Antibody Fv variants against an Archangiaceae HPt domain-containing protein

The target was an HPt domain-containing protein from Archangiaceae, or possibly one domain of it: MEQQILAMDVRQLEKLNVLQDADSPNLVADMARGYLDRTPQRFQRMRELLAAGKADPLASEAHGLATSSGMFGMMRVRQHCKALENLARGPSLDVDGAEAILAQMEQAYAEARPLLMAQLGIQE

The starting Fv comprised these heavy and light variable domains: VH: QITLKESGPTLVKPTQTLTLTCTVSGFSLTEFDVHWIRQPPGKALEWLGVIDDDGGTFYNAAFMSRLTITKDNSKNQVVLTMNNMDPVDTATYYCARVDAFVNYLAYWGQGTLVTVSS VL: DIQMTQSPSSLSASVGDRVTITCKASQDIMNVLAWYQQKPGKAPKLLIYDATKRFTGVPDRFSGSGYGTDFTFTISSLQPEDIATYFCQQKYMTPSTFGQGTKLEIK

Predicted starting complex, target first:
Amino acid sequence: MEQQILAMDVRQLEKLNVLQDADSPNLVADMARGYLDRTPQRFQRMRELLAAGKADPLASEAHGLATSSGMFGMMRVRQHCKALENLARGPSLDVDGAEAILAQMEQAYAEARPLLMAQLGIQE
Amino acid sequence: QITLKESGPTLVKPTQTLTLTCTVSGFSLTEFDVHWIRQPPGKALEWLGVIDDDGGTFYNAAFMSRLTITKDNSKNQVVLTMNNMDPVDTATYYCARVDAFVNYLAYWGQGTLVTVSS
Amino acid sequence: DIQMTQSPSSLSASVGDRVTITCKASQDIMNVLAWYQQKPGKAPKLLIYDATKRFTGVPDRFSGSGYGTDFTFTISSLQPEDIATYFCQQKYMTPSTFGQGTKLEIK
């Protein structure tokens, strides 16, 4: 029986704490702020690639966002990224399927974003 | 501290198989891809391939007939195997990982020079 | 494969000079381009990502611009420690490809 994928998994954030030291006390929050600022732009890039039928760059973009999302505990976003990557690497691009996954990805991001911000003390 | 280090033979004869090991530290191979890149002396870097966090592999078509990348997550090791080496394959070989925030290659091993000659 | 063509292949400039290096992609890669510095005997160091953004710890004198096929890397005021080869990388499409490099010397 598979567990429900969490919108936000704080255990992944705790692993990042080993990267911080006295010389960079806000490193994790700064990295997460960067992720939060870039991710809407990455969604738009994926929508542009999908509209242009560019399966290889779409798969590559989804793959990269899955990695970033996993690092910051955005596990449901990561799940949808992997689904989009697999779909885009298929024999032909299923545009309707890709649109549905992008919508789910954006919804998962919207649900997890405030949780990540609260966990790291990030202000709007 | 994120580190990657390439190890293996520095001299290989033509037609032999090259095996290089990338030993990683400071991150899990179940969370990050590892790329192999080489640089022939005085020439541009060449992307060889990648093994992803799930164990999937993607290879540069120019090398895919003789290139295999594998990994052992528990040993923190990624292995490059390249068959039928030729003097033109003389290069410094790097393993590298992206930075998770930007998704561009930011963490590189020191590289190992592999010379292919008779 | 997407070819990345750099210009010039080598460059000599004085400390304090503004240095400009260009990279041209054989097809549209949007902004999915990085710039690297490589010193002799060392691994590459990431300087610029997404064509225009400085990676963590990279001094303000390094900058990038461009979108689509034509990209520019600039050092606003050359320093002695900037002796290196500089090159671009596209990661828009597999295989990722690199420019041939620009060797920068200080005179």
């Amino acid at each position: 029986m598979e567990q429900q994928i969490l919108a936000m998994d704080v255990r992944q954030l705790e692993k990042l704490n080993v990267l911080q030291d006295a010389d960079s006390p806000n490193l994790v929050a700064d990295m997460a702020r960067g992720y939060l600022d870039r991710t809407p732009q990455r969604f738009q890039r994926m929508r542009e690639l999908l509209a242009a039928g560019k399966a290889d760059p779409l798969a590559s973009e989804a793959h990269g966002l899955a990695t970033s999302s996993g690092m910051f505990g955005m596990m449901r976003v990561r799940q949808h990224c992997k689904a989009l990557e697999n779909l885009a690497r298929g024999p032909s691009l299923d545009v309707d399927g890709a649109e549905a996954i992008l919508a789910q990805m954006e919804q998962a991001y919207a649900e997890a974003r405030p949780l990540l911000m609260a966990q790291l003390g990030i202000q709007e | 501290q994120i580190t990657l280090k390439e190890s293996g033979p520095t001299l290989v004869k033509p037609t032999q198989t090259l095996t290089l090991t990338c030993t990683v530290s400071g991150f899990s191979l179940t969370e990050f891809d590892v790329h192999w890149i080489r640089q022939p002396p005085g020439k541009a870097l060449e992307w060889l391939g990648v093994i992803d966090d799930d164990g999937g592999t993607f290879y540069n078509a120019a090398f895919m007939s003789r290139l295999t990348i594998t990994k052992d997550n528990s040993k923190n090791q990624v292995v490059l195997t390249m068959n039928n080496m030729d003097p033109v394959d003389t290069a410094t070989y790097y393993c590298a990982r992206v930075d998770a925030f930007v998704n561009y290659l930011a963490y590189w091993g020191q590289g190992t020079l592999v010379t292919v000659s008779s | 494969d997407i070819q990345m063509t750099q210009s010039p292949s080598s460059l000599s400039a004085s400390v304090g000079d503004r240095v400009t290096i260009t990279c041209k992609a054989s097809q549209d890669i949007m902004n999915v381009l990085a710039w690297y510095q490589q010193k002799p005997g060392k691994a590459p160091k990431l300087l610029i990502y997404d064509a225009t953004k400085r990676f963590t710890g990279v001094p303000d004198r390094f900058s990038g611009s461009g979108y689509g096929t034509d990209f520019t890397f600039t050092i606003s005021s050359l320093q002695p420690e900037d002796i290196a080869t500089y090159f671009c990388q596209q990661k828009y499409m597999t295989p990722s490809t690199f420019g041939q490099g620009t060797k920068l010397e200080i005179k």

The site was largely helical and rich in basic residues. Heavy CDR3 lay against target Gly34, Tyr35, Gly64, Ser68 and Met71, while heavy CDR2 faced target His63, Arg78, Lys82 and Arg89. The light chain covered target Arg38, Arg45, Leu49 and Pro57. Residues are numbered sequentially along each chain, not by an antibody scheme.

All structures and binding outcomes were computer predictions rather than measurements, with rankings taken from a model's scoring of the interface. Each variant was built on and compared with the reference, the best design up to that point.

Light Tyr92→Val reduced predicted binding. The tyrosine, in CDR3, had rested against target Leu49 and Pro57, whereas valine reached only Pro57, suggesting that a large side chain was needed to span this hydrophobic patch. Heavy Asn103 also lost its hydrogen bonds to target Arg42 and Gly64, and heavy Asp53 its salt bridge to target Lys82.

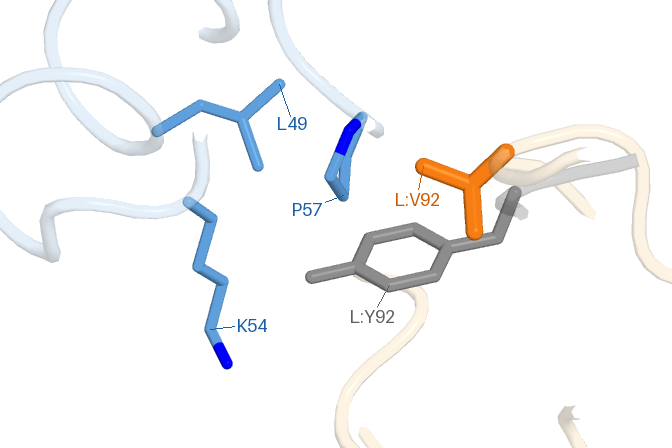
Light Tyr92→Val, with the old side chain in gray, the new one in orange, and target Leu49, Lys54 and Pro57 in blue. In every panel, a dashed line is a polar contact in that particular model; only those that persist from model to model count as bonds in the text.

Heavy Asn103→Trp ranked lower than the reference, still the starting design. This CDR3 asparagine had hydrogen-bonded to target Arg42, Ser68 and the backbone of Gly64. Tryptophan lay across target His63, Gly64 and Thr67 without those bonds, and the broader packing apparently did not replace the polar contacts of a small amide.

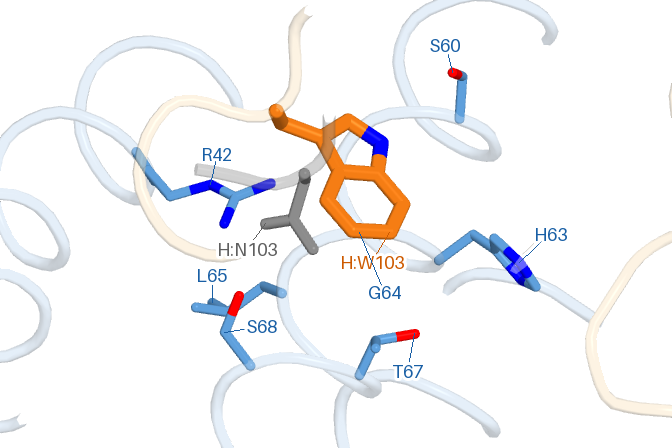
Heavy Asn103→Trp among target residues including Arg42, His63, Gly64, Thr67 and Ser68.

Heavy Phe58→Tyr/Val98→Asp improved predicted binding and became the reference. Heavy position 58, in CDR2, leaned on target Arg89 with either ring, and heavy position 98, in CDR3, made no stable target contact before or after. Elsewhere, light Met30 gained contact with target Glu48, and heavy Asp53 lost its salt bridge to target Arg78. These changes did not clearly explain the gain, and neither mutation could be credited alone.

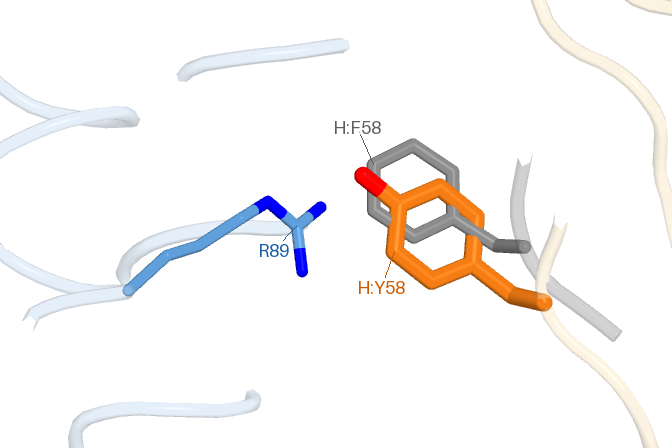
Heavy Phe58→Tyr beside target Arg89.

Heavy Asn103→Gly was predicted to be severely damaging. Glycine gave up the hydrogen bonds to target Arg42, Gly64 and Ser68 and only grazed Arg38, while nearby heavy Ala100 lost its backbone hydrogen bond to target Ser68. Since both enlarging and removing the side chain ranked lower, asparagine probably supplied a specific polar fit that also helped to seat the loop.

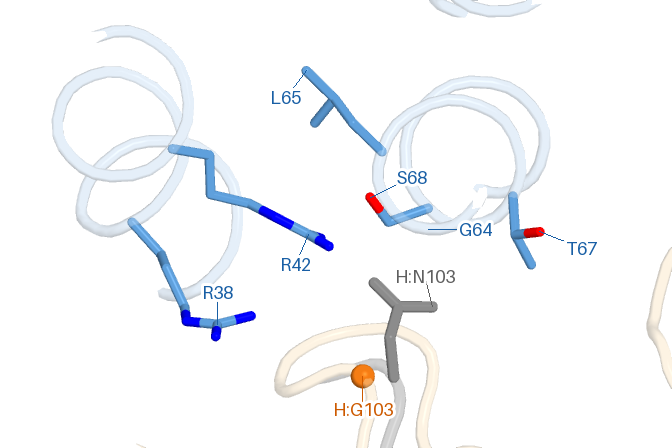
Heavy Asn103→Gly with nearby target residues including Arg38, Arg42, Gly64 and Ser68.

Light Asp50→Tyr was computed to be highly unfavorable. The CDR2 aspartate had formed salt bridges with target Arg38 and Arg45. The variant could not be placed reliably on the target, so its contacts were unknown. Exchanging a compact negative charge for a bulky neutral ring plausibly removed an electrostatic anchor.

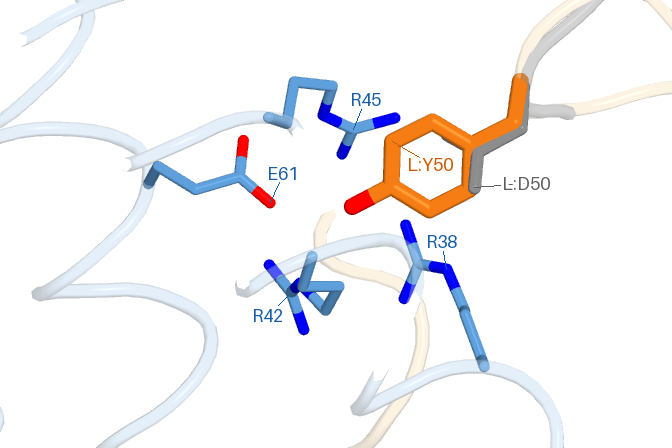
Light Asp50→Tyr, with the variant superimposed on the earlier design's pose, near target Arg38, Arg42, Arg45 and Glu61.

With light Lys53→Trp, predicted binding was essentially unchanged. The lysine, also in CDR2, had hydrogen-bonded to target Gln41 but sat near the like charge of Arg38. Tryptophan merely brushed target Gln41. Relief of repulsion may have offset the lost bond, or the position may have mattered little. The lysine was kept.

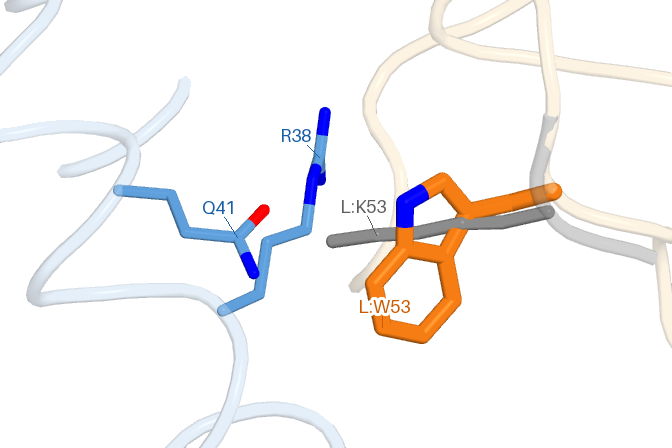
Light Lys53→Trp next to target Arg38 and Gln41.

The variant heavy Ala100→Tyr/light Met30→Ile was inferior by the score. The new CDR3 tyrosine retained the backbone hydrogen bond to target Ser68 and packed against Met31, Met71 and Phe72, but heavy Phe101 lost those same hydrophobic partners, as though one ring had displaced the other. In light CDR1, isoleucine kept methionine's contact with target Arg45 but no longer reached Glu48 or Leu49. Either mutation could have caused the decline, and neither was carried forward.

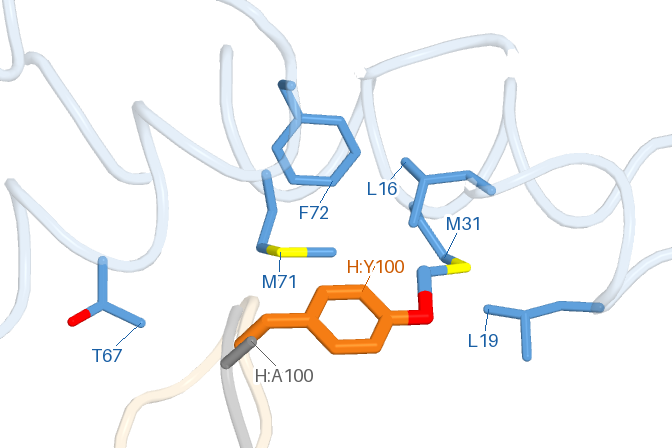
Heavy Ala100→Tyr with target Leu16, Leu19, Met31, Thr67, Met71 and Phe72.

Heavy Phe101→Val ranked higher and became the reference. Phenylalanine had contacted target Leu16, Met31, Met71 and Phe72. Valine settled against target Met31, Gly34 and Phe72 and preserved the backbone hydrogen bond to Arg38. Heavy Asp53 regained its salt bridge to target Arg78, although heavy Phe32 lost contact with target Met71. A compact hydrophobic residue may have fitted this nonpolar patch more easily than a ring.

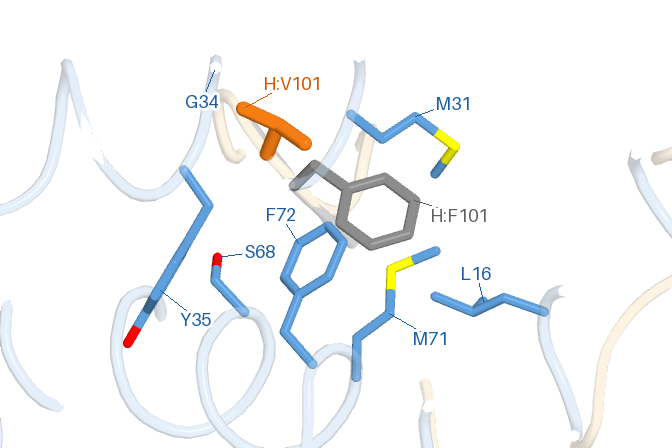
Heavy Phe101→Val among target residues including Leu16, Met31, Gly34, Met71 and Phe72.

Heavy Gly56→Lys/Tyr58→Phe ranked about level with the reference and was not adopted. In CDR2, lysine made marginal contact with target Asn86, where glycine had no stable partner, and phenylalanine lay against target Arg89 as tyrosine had. Heavy Asp53 gained a salt bridge to target Lys82. The tyrosine hydroxyl seemed dispensable here, although the paired mutations could have masked each other.

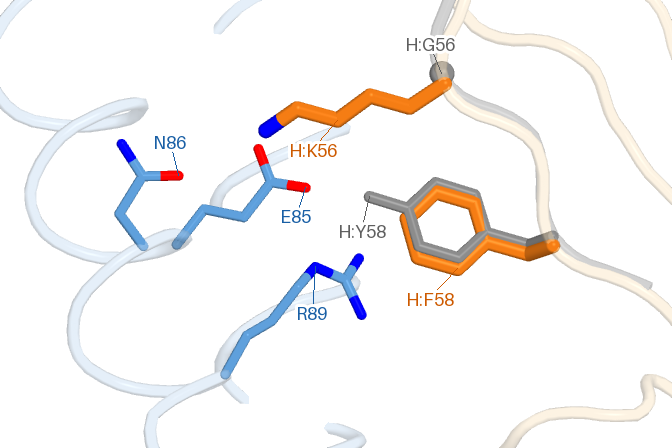
Heavy Gly56→Lys/Tyr58→Phe alongside target Glu85, Asn86 and Arg89.

Light Pro95→Arg was predicted to be advantageous and was carried into the new reference. Neither residue at this CDR3 position made steady contact with the target. The differences appeared in heavy CDR2, where Tyr58 gained a hydrogen bond to target Arg89, Asp53 gained a salt bridge to target Lys82, and Asp52 came near the like charge of target Glu85. The benefit was presumably indirect, perhaps arising from a shift in neighboring loops once the rigid proline was replaced.

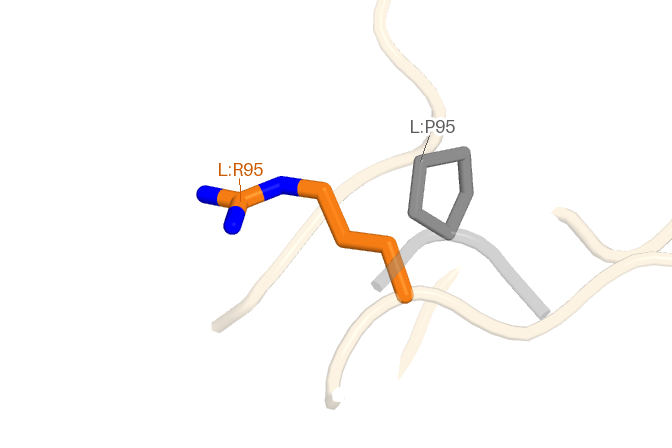
Light Pro95→Arg, with no target residue near enough to be drawn.

Heavy Asp53→Gln/Val102→Gln greatly reduced predicted binding. At heavy position 53, the salt bridges to target Arg78 and Lys82 gave way to a glancing contact with Met71. At heavy position 102, in CDR3, the backbone hydrogen bond to target Arg38 disappeared with no stable replacement. Lost charge pairing and a disturbed loop were both plausible causes, and this variant could not separate them.

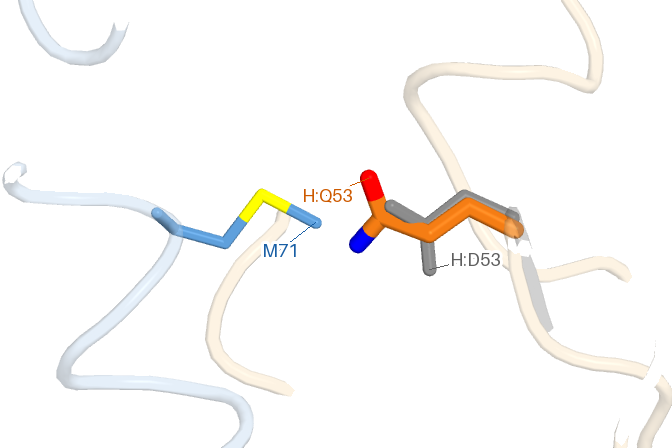
Heavy Asp53→Gln near target Met71, with the old binder superimposed on the new pose.

Light Met93→Asp was predicted to be tolerated, with no clear gain or loss. The CDR3 methionine had lain against target Asp56 and Pro57. Aspartate lost that packing and brought a negative charge close to target Asp56. The absence of a clear penalty suggested that this side chain contributed little.

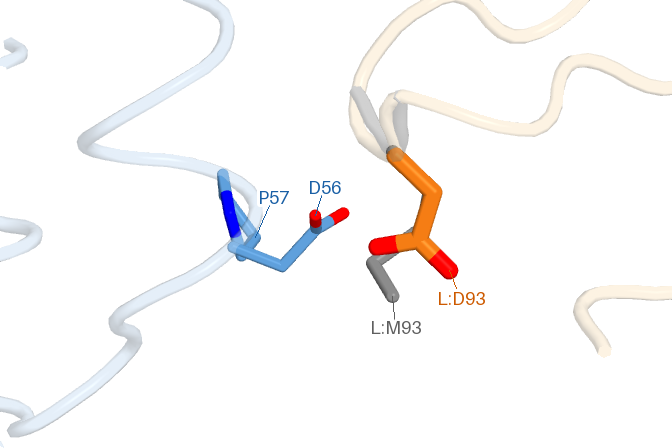
Light Met93→Asp beside target Asp56 and Pro57.

Light Met93→Gln left predicted binding about the same. In place of methionine's packing against target Asp56 and Pro57, glutamine only skimmed Asp56 and Ser60. Hydrophobic, acidic and neutral polar residues thus ranked alike, consistent with a permissive position, and methionine stayed.

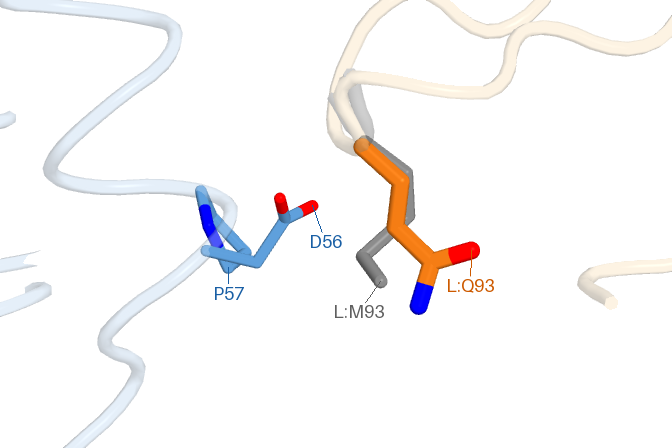
Light Met93→Gln beside target Asp56 and Pro57.

Heavy Asp52→Thr was computed to be roughly neutral and was not retained. Threonine maintained the CDR2 contact with target His63 and removed the like-charge approach to Glu85. That repulsion had probably been weak, since relieving it brought no evident benefit.

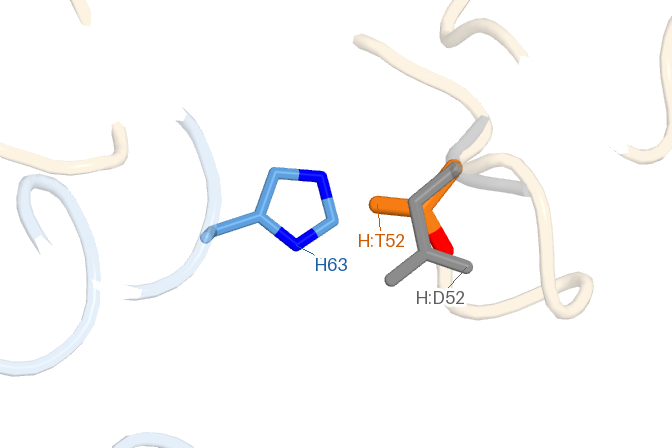
Heavy Asp52→Thr next to target His63.

The best design overall carried heavy Phe58→Tyr/Val98→Asp/Phe101→Val and light Pro95→Arg. It ranked far higher than the start, and its interface was predicted with confidence.

Its sequence was: VH: QITLKESGPTLVKPTQTLTLTCTVSGFSLTEFDVHWIRQPPGKALEWLGVIDDDGGTYYNAAFMSRLTITKDNSKNQVVLTMNNMDPVDTATYYCARDDAVVNYLAYWGQGTLVTVSS VL: DIQMTQSPSSLSASVGDRVTITCKASQDIMNVLAWYQQKPGKAPKLLIYDATKRFTGVPDRFSGSGYGTDFTFTISSLQPEDIATYFCQQKYMTRSTFGQGTKLEIK

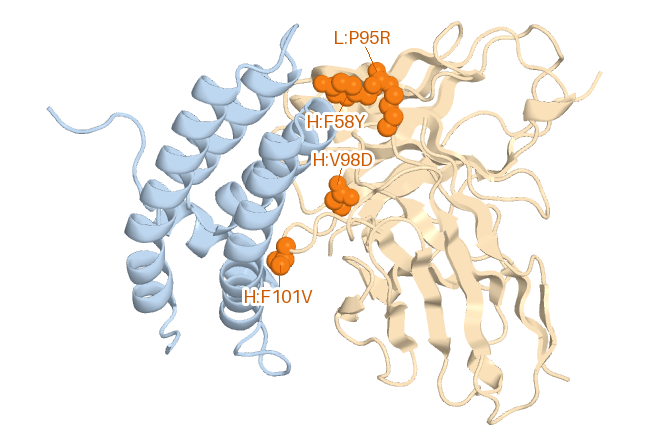
The final complex, with the target in pale blue, the binder in pale orange, and side chains that differ from the start as orange spheres.

Taken together, the predictions favored a binder that met this target's basic residues with acidic ones: light Asp50 against target Arg38 and Arg45, and probably heavy Asp53, which was mutated only in a pair, against target Arg78 and Lys82. In heavy CDR3 they favored asparagine at 103 for hydrogen bonds to target Arg42, Gly64 and Ser68, and a compact hydrophobic residue at 101 against target Met31, Gly34 and Phe72, with the loop backbone bonded to target Arg38 and Ser68. At light 92 they preferred a tyrosine spanning target Leu49 and Pro57. Light Arg95 was favored without touching the target, as was the combination of heavy Asp98, also out of contact, with heavy Tyr58 on target Arg89. Light 53, light 93 and heavy 52 accepted the replacements tried. The changes to avoid, by these predictions, were a bulky neutral residue at light 50, a short one at light 92, enlarging or removing the heavy 103 side chain, and the pairs heavy Asp53→Gln/Val102→Gln and heavy Ala100→Tyr/light Met30→Ile.